The target is a DUF5666 domain-containing protein from Nitrospirota.

Target sequence: MVSRLLLLTCFLISTTASAQDGGRHVLGTVTAIDEKHIEVRTPKGAAVSVKLTKQARFKDKDNPRSTEPPAVGDRVIIEATKENKILIAREVHYSSAAKKALLAAP

Starting minibinder sequence: SREEIRRILRRLKERLIDIMFRLFDILDDIQEILNRIQNRERRRRRRNRQQQQQSQAAAAAIVLAIMITIIMRLMDILDAQLTAVIALLNQ

Co-folded model of the target and the binder:
């Protein structure tokens, strides 16, 4: 019983550390995006920057066939690897519903 | 077979991602409701309205804050599970 709880605790600790190995996830809301970087604010308020390469894949939750990138205000889950202390995006899953609300704000 | 296991893991990955987005949406909705309750309580304190109504609103705000905390911890757990699934897929 204790060993299974310890394994779950280790997984949870690994997911909260931004400086760890590959296979990381960044969850939050896009605060800035350009061709080379996406900046995300986590639900706890931390700012995380993830490098975008041409190999990064974008998956719209509401339109899985789309390859369009997310916009500022979209909710994202970014699958990333860490190389030389830099997070590099592999897949960016996003919800465009927040984009629609953001663009409507005056 | 190994290919069947990989298909199951890929489907699990997709479902974990969907659940995490749904929790994020619920978290935002709860925070909005909490903000509205707190704004009404500030206005009522200025007007010195009935204490019974203020006590009920304060209790609701506490419950919603606890729900936010629980949901954020569930999201952390799901993120750990998603990490594990992706690690298995990369073997």

All structures and outcomes below are computed predictions, and none has been tested experimentally.

The E32V+M72I mutant is predicted to bind about as well as the starting design. Binder position 32, in helix 1, makes no stable contact as either Glu or Val. In helix 2, Met72 rests against the target's Pro43 and Lys44, whereas the shorter Ile reaches only Lys44, apparently at little cost. The starting design remains the parent sequence.

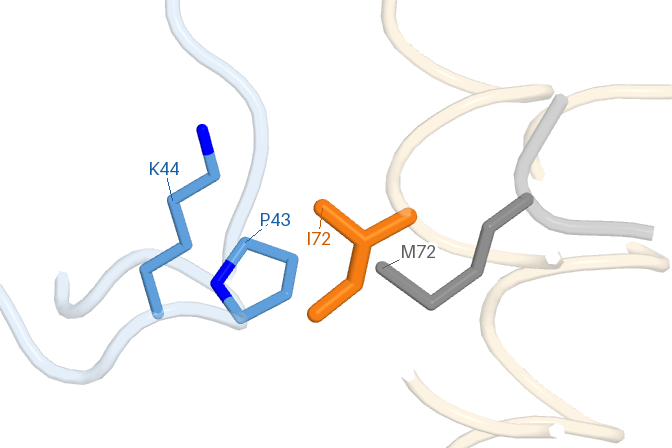
M72I beside target Pro43 and Lys44, with the old side chain in gray, the new one in orange and target residues in blue. The close-ups each come from a single predicted structure, whose polar contacts are dashed; some don't hold up in repeat predictions, and the text doesn't count them.

Introducing D76E+T83D+I86T into helix 2 increases the predicted affinity. Glu76 preserves the salt bridge to target Lys44, and Thr86, like Ile, lies against target His25 and Glu79. Thr83 hydrogen-bonds to target His25; Asp83 also bonds to its backbone and contacts target Arg24, although binder Asp79 loses its own bond to His25. A carboxylate plausibly suits this basic patch, but its contribution is not isolated. This mutant becomes the parent sequence.

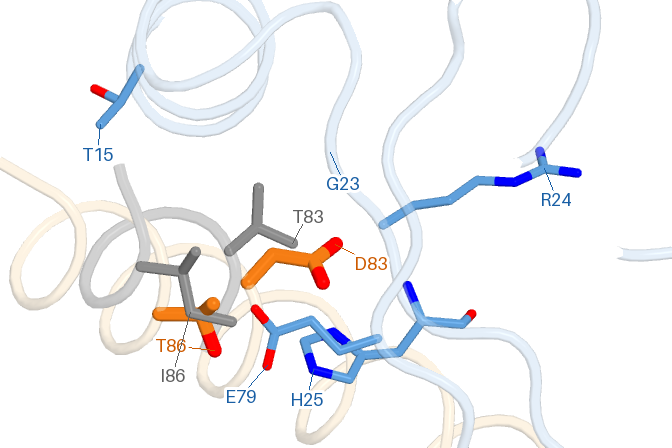
T83D and I86T with target Gly23, Arg24, His25 and Glu79.

For D28Q+M72W+N90S, the prediction is reduced binding. Gln28 exchanges the salt bridges of Asp28 with target Arg75 and Lys100 for a hydrogen bond to Arg75. Trp72 still touches target Pro43 and Lys44, and Ser90 drops the marginal contacts of Asn90. Binder Glu76 also loses its salt bridge, and Asp83 and Thr86 loosen their hold on target His25. Either the lost charge or the bulky indole could be responsible, and the parent sequence is retained.

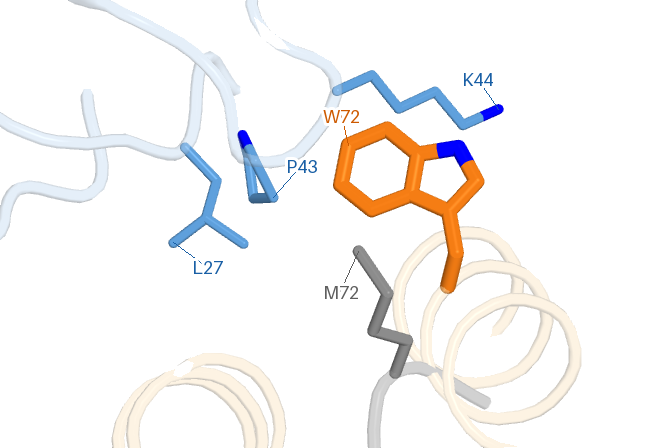
M72W with target Leu27, Pro43 and Lys44.

The F21H+L27R mutant is judged a weaker binder in the model and is discarded. Phe21, in helix 1, occupies a broad site formed by target Lys61, Arg75 to Ile77, and His93 to Ser95, of which His21 contacts only Ile77 and Tyr94. Binder Leu27 grazes target Pro43, while Arg27 rests against it and hydrogen-bonds to its backbone. Reduced packing at position 21 or a positive charge facing a basic surface may outweigh that bond.

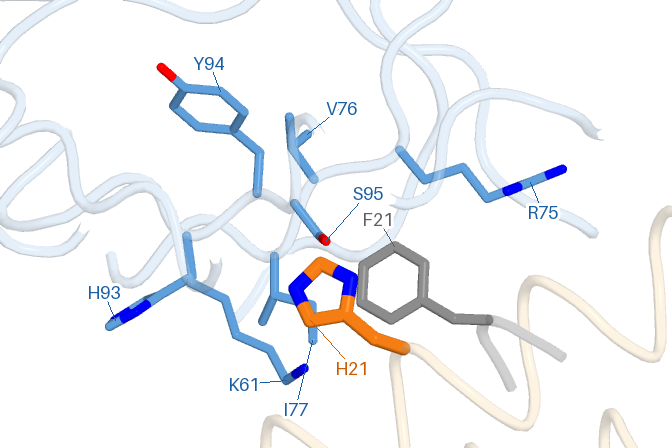
F21H with target Lys61, Arg75, Ile77, His93 and Tyr94.

Introducing F24T+E76Q+D83N lowers the computed affinity. Binder Phe24 covers target Leu27, Gly28, Pro43 and Arg75, but the small Thr reaches only Arg75. Gln76 loses contact with target Lys44, and Asn83 keeps a hydrogen bond to target His25 without the backbone bond or the Arg24 contact. Removing an aromatic ring and two negative charges offers several possible causes, and none of the mutations is kept.

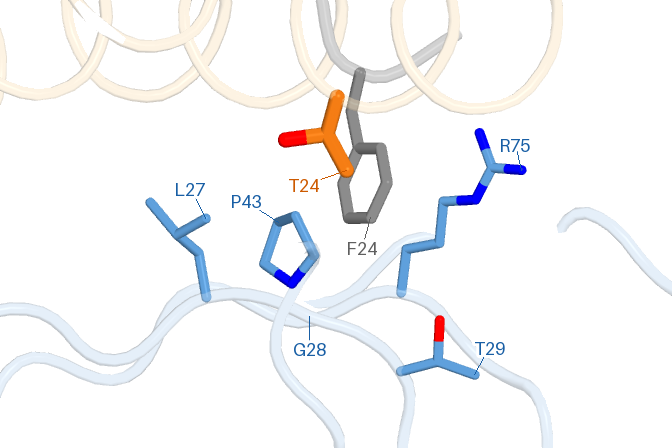
F24T with target Leu27, Gly28, Pro43 and Arg75.

D28N+L82V+D83Y is predicted to weaken binding. Asn28 only brushes target Arg75, where Asp formed a salt bridge. Val82 still lies on target His25, but Tyr83 makes none of the contacts of Asp83. The binder shifts, restoring the bond from its Asp79 to His25 while losing the contacts of Met72 with target Pro43 and Glu76 with target Lys44. The loss of acidic side chains is again a plausible cause, and the parent sequence stands.

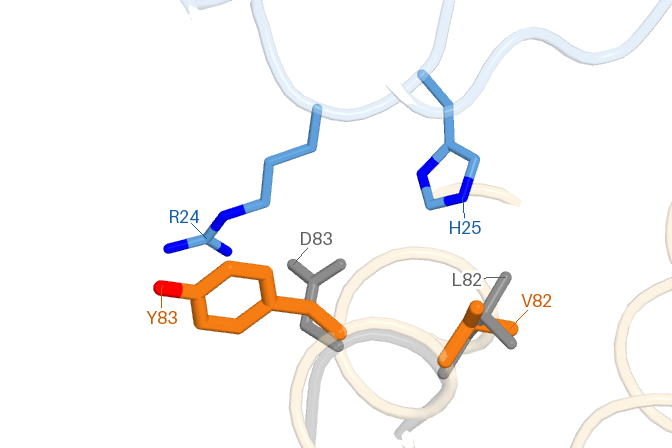
D83Y and L82V with target Arg24 and His25, with the old binder superimposed on the new pose.

The F21L+L82K mutant is predicted to bind far more weakly and is rejected. The model cannot place it reliably, so its contacts are unknown. In the parent sequence, Phe21 fills the site around target Ile77 and Tyr94, and Leu82 lies on target His25. Shrinking the former while charging the latter may disturb both helices at once.

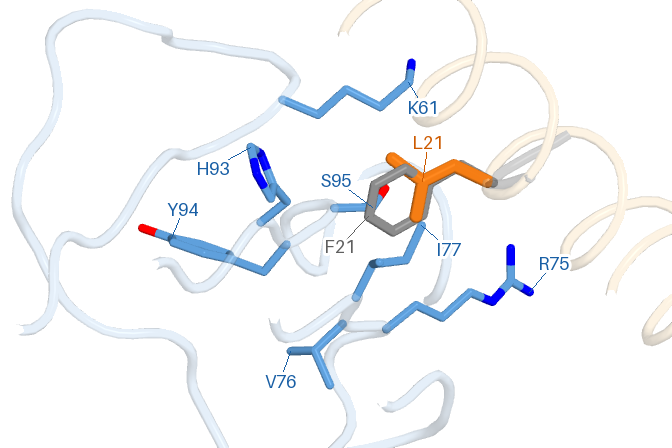
F21L, superimposed on the earlier design's pose, with target Lys61, Ile77, His93 and Tyr94.

Introducing K13R+I17T+F21L into helix 1 decreases the expected affinity. Lys13 forms salt bridges with target Glu79 and Glu91, whereas Arg13 scarcely reaches Glu79 despite its equal charge. Thr17 retains the contact of Ile17 with target His93, but is less hydrophobic. Leu21 touches only Val76, Ile77 and Tyr94 of the target, suggesting that it fills the site less well than a flat ring. The parent sequence is unchanged.

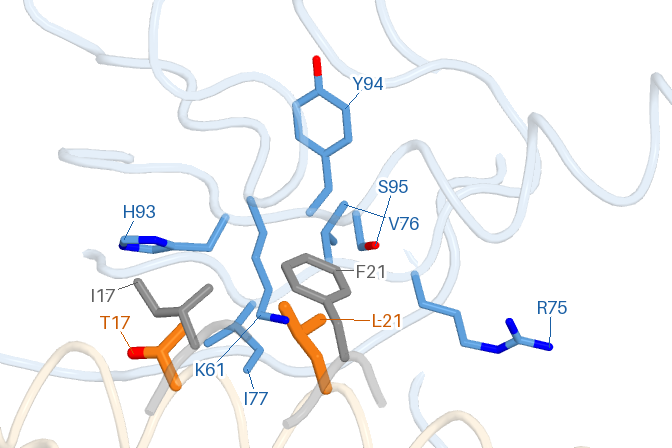
F21L and I17T with target Val76, Ile77, His93 and Tyr94.

For M75Y+E76A, the model predicts weaker binding. Binder Tyr75 contacts target Leu27 as Met does, but Ala76 cannot form the salt bridge to target Lys44. The binder repositions, gaining a bond from its Asp79 to target His25 and losing the Asp83 bond to that residue's backbone and the Thr86 contact with it. The rigid ring, the missing charge or both may cause this movement. Neither mutation is adopted.

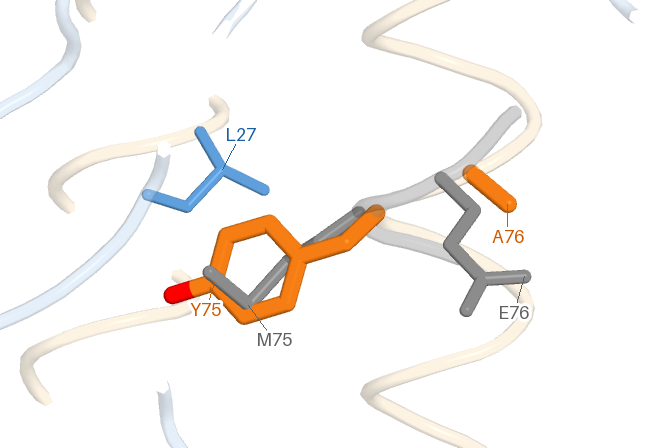
M75Y and E76A with target Leu27, with the old binder superimposed on the new pose.

The M20L+D79Y mutant is judged roughly equivalent to the parent sequence in predicted binding. Met20 touches target Leu27 and Ile77, while Leu20 keeps only Ile77. Binder Asp79 has just a slight contact with target His25, and Tyr79 has no stable partner. These modest losses appear tolerable in this arrangement, and the parent sequence stays in place.

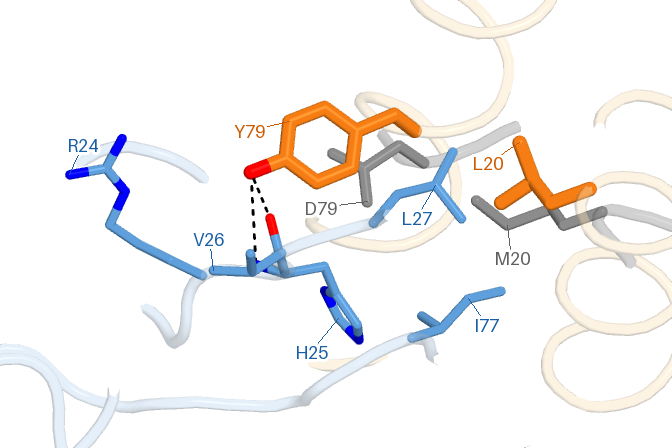
M20L and D79Y with target His25, Leu27 and Ile77.

Introducing K13Y+F21H greatly increases the predicted affinity. Tyr13 gives up the salt bridges of Lys13 and instead lies against target His25 and hydrogen-bonds to it. His21 contacts target Lys61, Ile77, His93 and Tyr94. The binder shifts so that its Ile17 reaches target Ile77, and its Phe24 moves from target Leu27, Gly28 and Pro43 to Val76 and Ile77. Because F21H fares worse when paired with L27R, the gain may come from Tyr13 or from the two mutations together. This mutant is the new parent sequence.

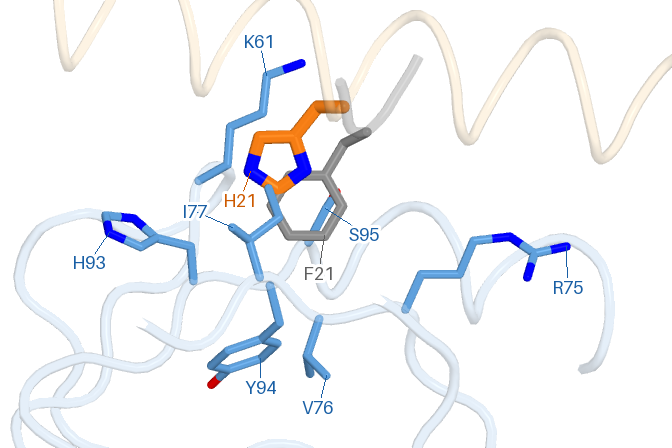
F21H with target Lys61, Arg75, Val76, Ile77, His93 and Tyr94.

E14D+M75Y is predicted to reduce binding sharply. Asp14 loses the faint contact of Glu14 with target Lys59. Binder Met75 now rests on target Pro43, whereas Tyr75 lies on target Leu27. These small contact changes do not explain so large a drop, although both Tyr75 mutants fare worse, which suggests that the ring fits poorly. The parent sequence is retained.

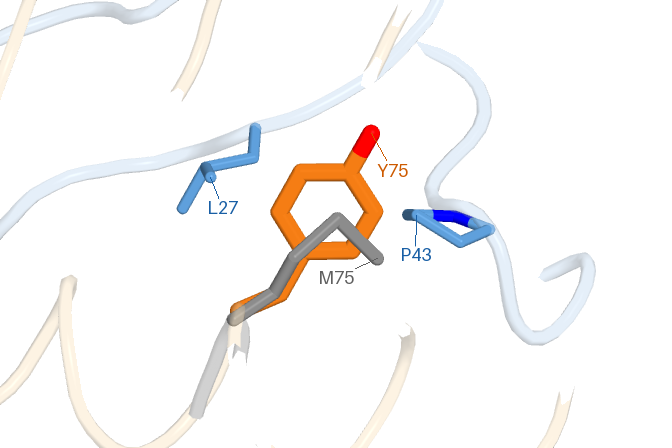
M75Y with target Leu27 and Pro43, with the old binder superimposed on the new pose.

The Y13D+D79Y mutant is judged a much weaker binder in the model, which finds no dependable placement for it. Asp13 removes the ring that packs and bonds against target His25, and may be repelled by target Glu79. D79Y is tolerated in the earlier mutant, which points toward position 13. However, binder Asp79 now lies on target His25 and Leu27, so its replacement may also matter. Both mutations are dropped.

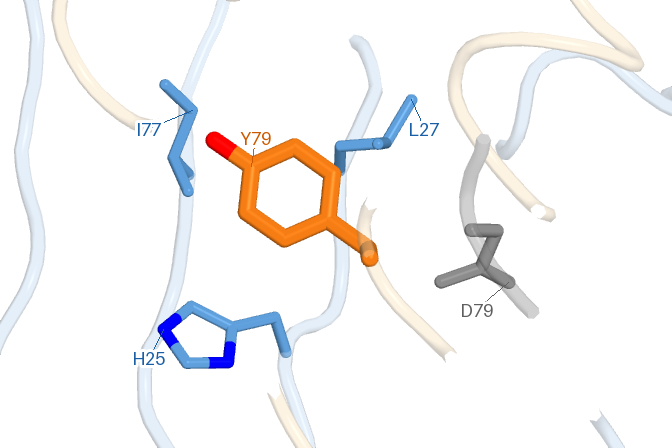
D79Y with target His25, Leu27 and Ile77.

Introducing Y13K+M72I+D83N greatly decreases the computed affinity and leaves the binding arrangement uncertain. In the parent sequence, Tyr13 and Asp83 both hydrogen-bond to target His25, and Met72 touches target Pro43 and Lys44. Since M72I appears in an earlier neutral mutant, altering both partners of His25 is the likelier cause. The mutant is not carried forward.

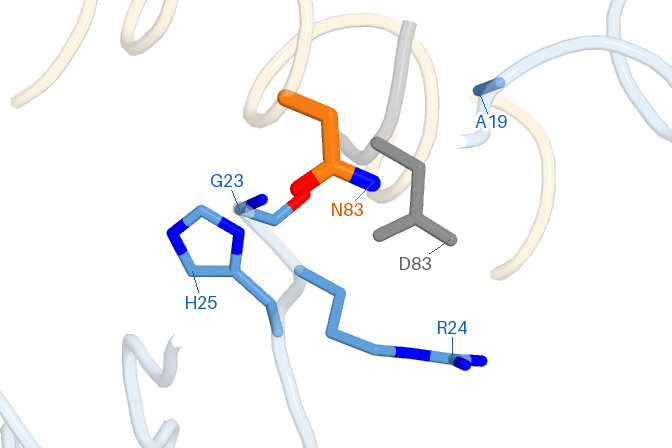
D83N with target Gly23, Arg24 and His25.

For F24A+D28E+Q81N, the prediction is a large loss of binding. Binder Phe24 lies across target Arg75, Val76 and Ile77; Ala24 touches target Leu27 and Arg75, with a backbone hydrogen bond to the latter. Glu28 preserves the salt bridge to Arg75, and position 81 makes no stable contact with either side chain. The binder shifts and gains a salt bridge from its Asp25 to Arg75, but this evidently does not compensate. Loss of the ring is the most plausible cause, and the parent sequence stands.

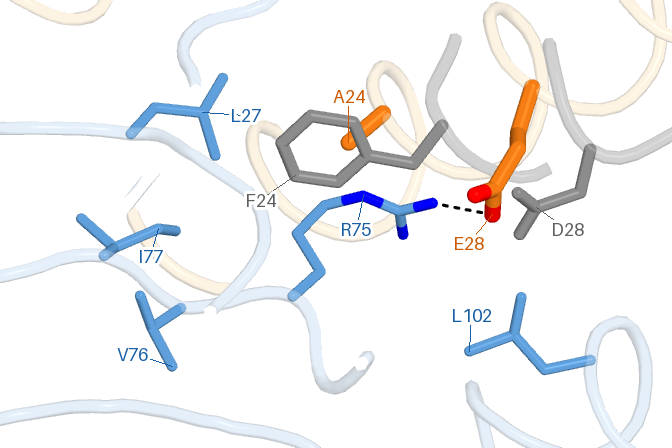
F24A and D28E with target Leu27, Arg75, Val76 and Ile77.

The M20I+Q50S+M72I mutant is predicted to bind better and becomes the parent sequence. Ile20 keeps the contacts of Met20 with target Leu27 and Ile77, Ile72 keeps those of Met72 with target Pro43 and Lys44, and loop position 50 has no stable partner before or after. Binder Phe24 loses contact with target Val76, and Met75 with target Pro43. The contacts do not explain the gain, although the less flexible Ile side chains may cost less to immobilize.

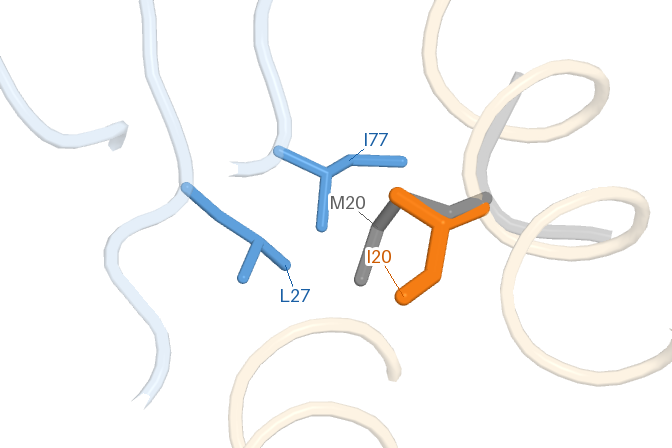
M20I with target Leu27 and Ile77.

The best design overall carries K13Y+M20I+F21H+Q50S+M72I+D76E+T83D+I86T. It is predicted to bind far better than the starting design, with a confidently modelled interface.

Final sequence: SREEIRRILRRLYERLIDIIHRLFDILDDIQEILNRIQNRERRRRRRNRSQQQQSQAAAAAIVLAIMITIIIRLMEILDAQLDAVTALLNQ

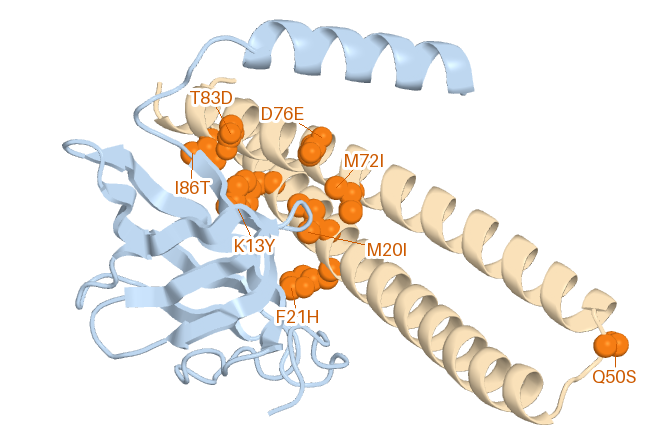
The final complex, with the target in pale blue, the binder in pale orange and side chains that differ from the start as orange spheres.

The predictions favor a binder that engages target His25 from both helices. Tyr13 supplies a ring and hydrogen bonds to target His25 and Glu79, Asp83 bonds to His25 beside target Arg24, and binder Asp79 and Leu82 add packing. Across target Leu27, Ile77 and His93, the favored side chains are hydrophobic: Ile17, Ile20, Met75 and a large ring at position 24. Position 21 suits an aromatic ring against target Lys61, His93 and Tyr94, with His succeeding in combination with Tyr13. Ile or Met at position 72 covers target Pro43 and Lys44.

Around this core, the predictions favor acidic residues facing the target's basic side chains: Asp28 with Arg75, Glu76 with Lys44 and, in the final model, Asp29 and Glu32 with Lys99. They disfavor mutants that neutralize positions 28, 76 or 83, shrink Phe24, replace Tyr13 with a charged residue, or place Leu at 21 or Tyr at 75. Because every mutant combines several mutations, these preferences are inferences rather than isolated effects.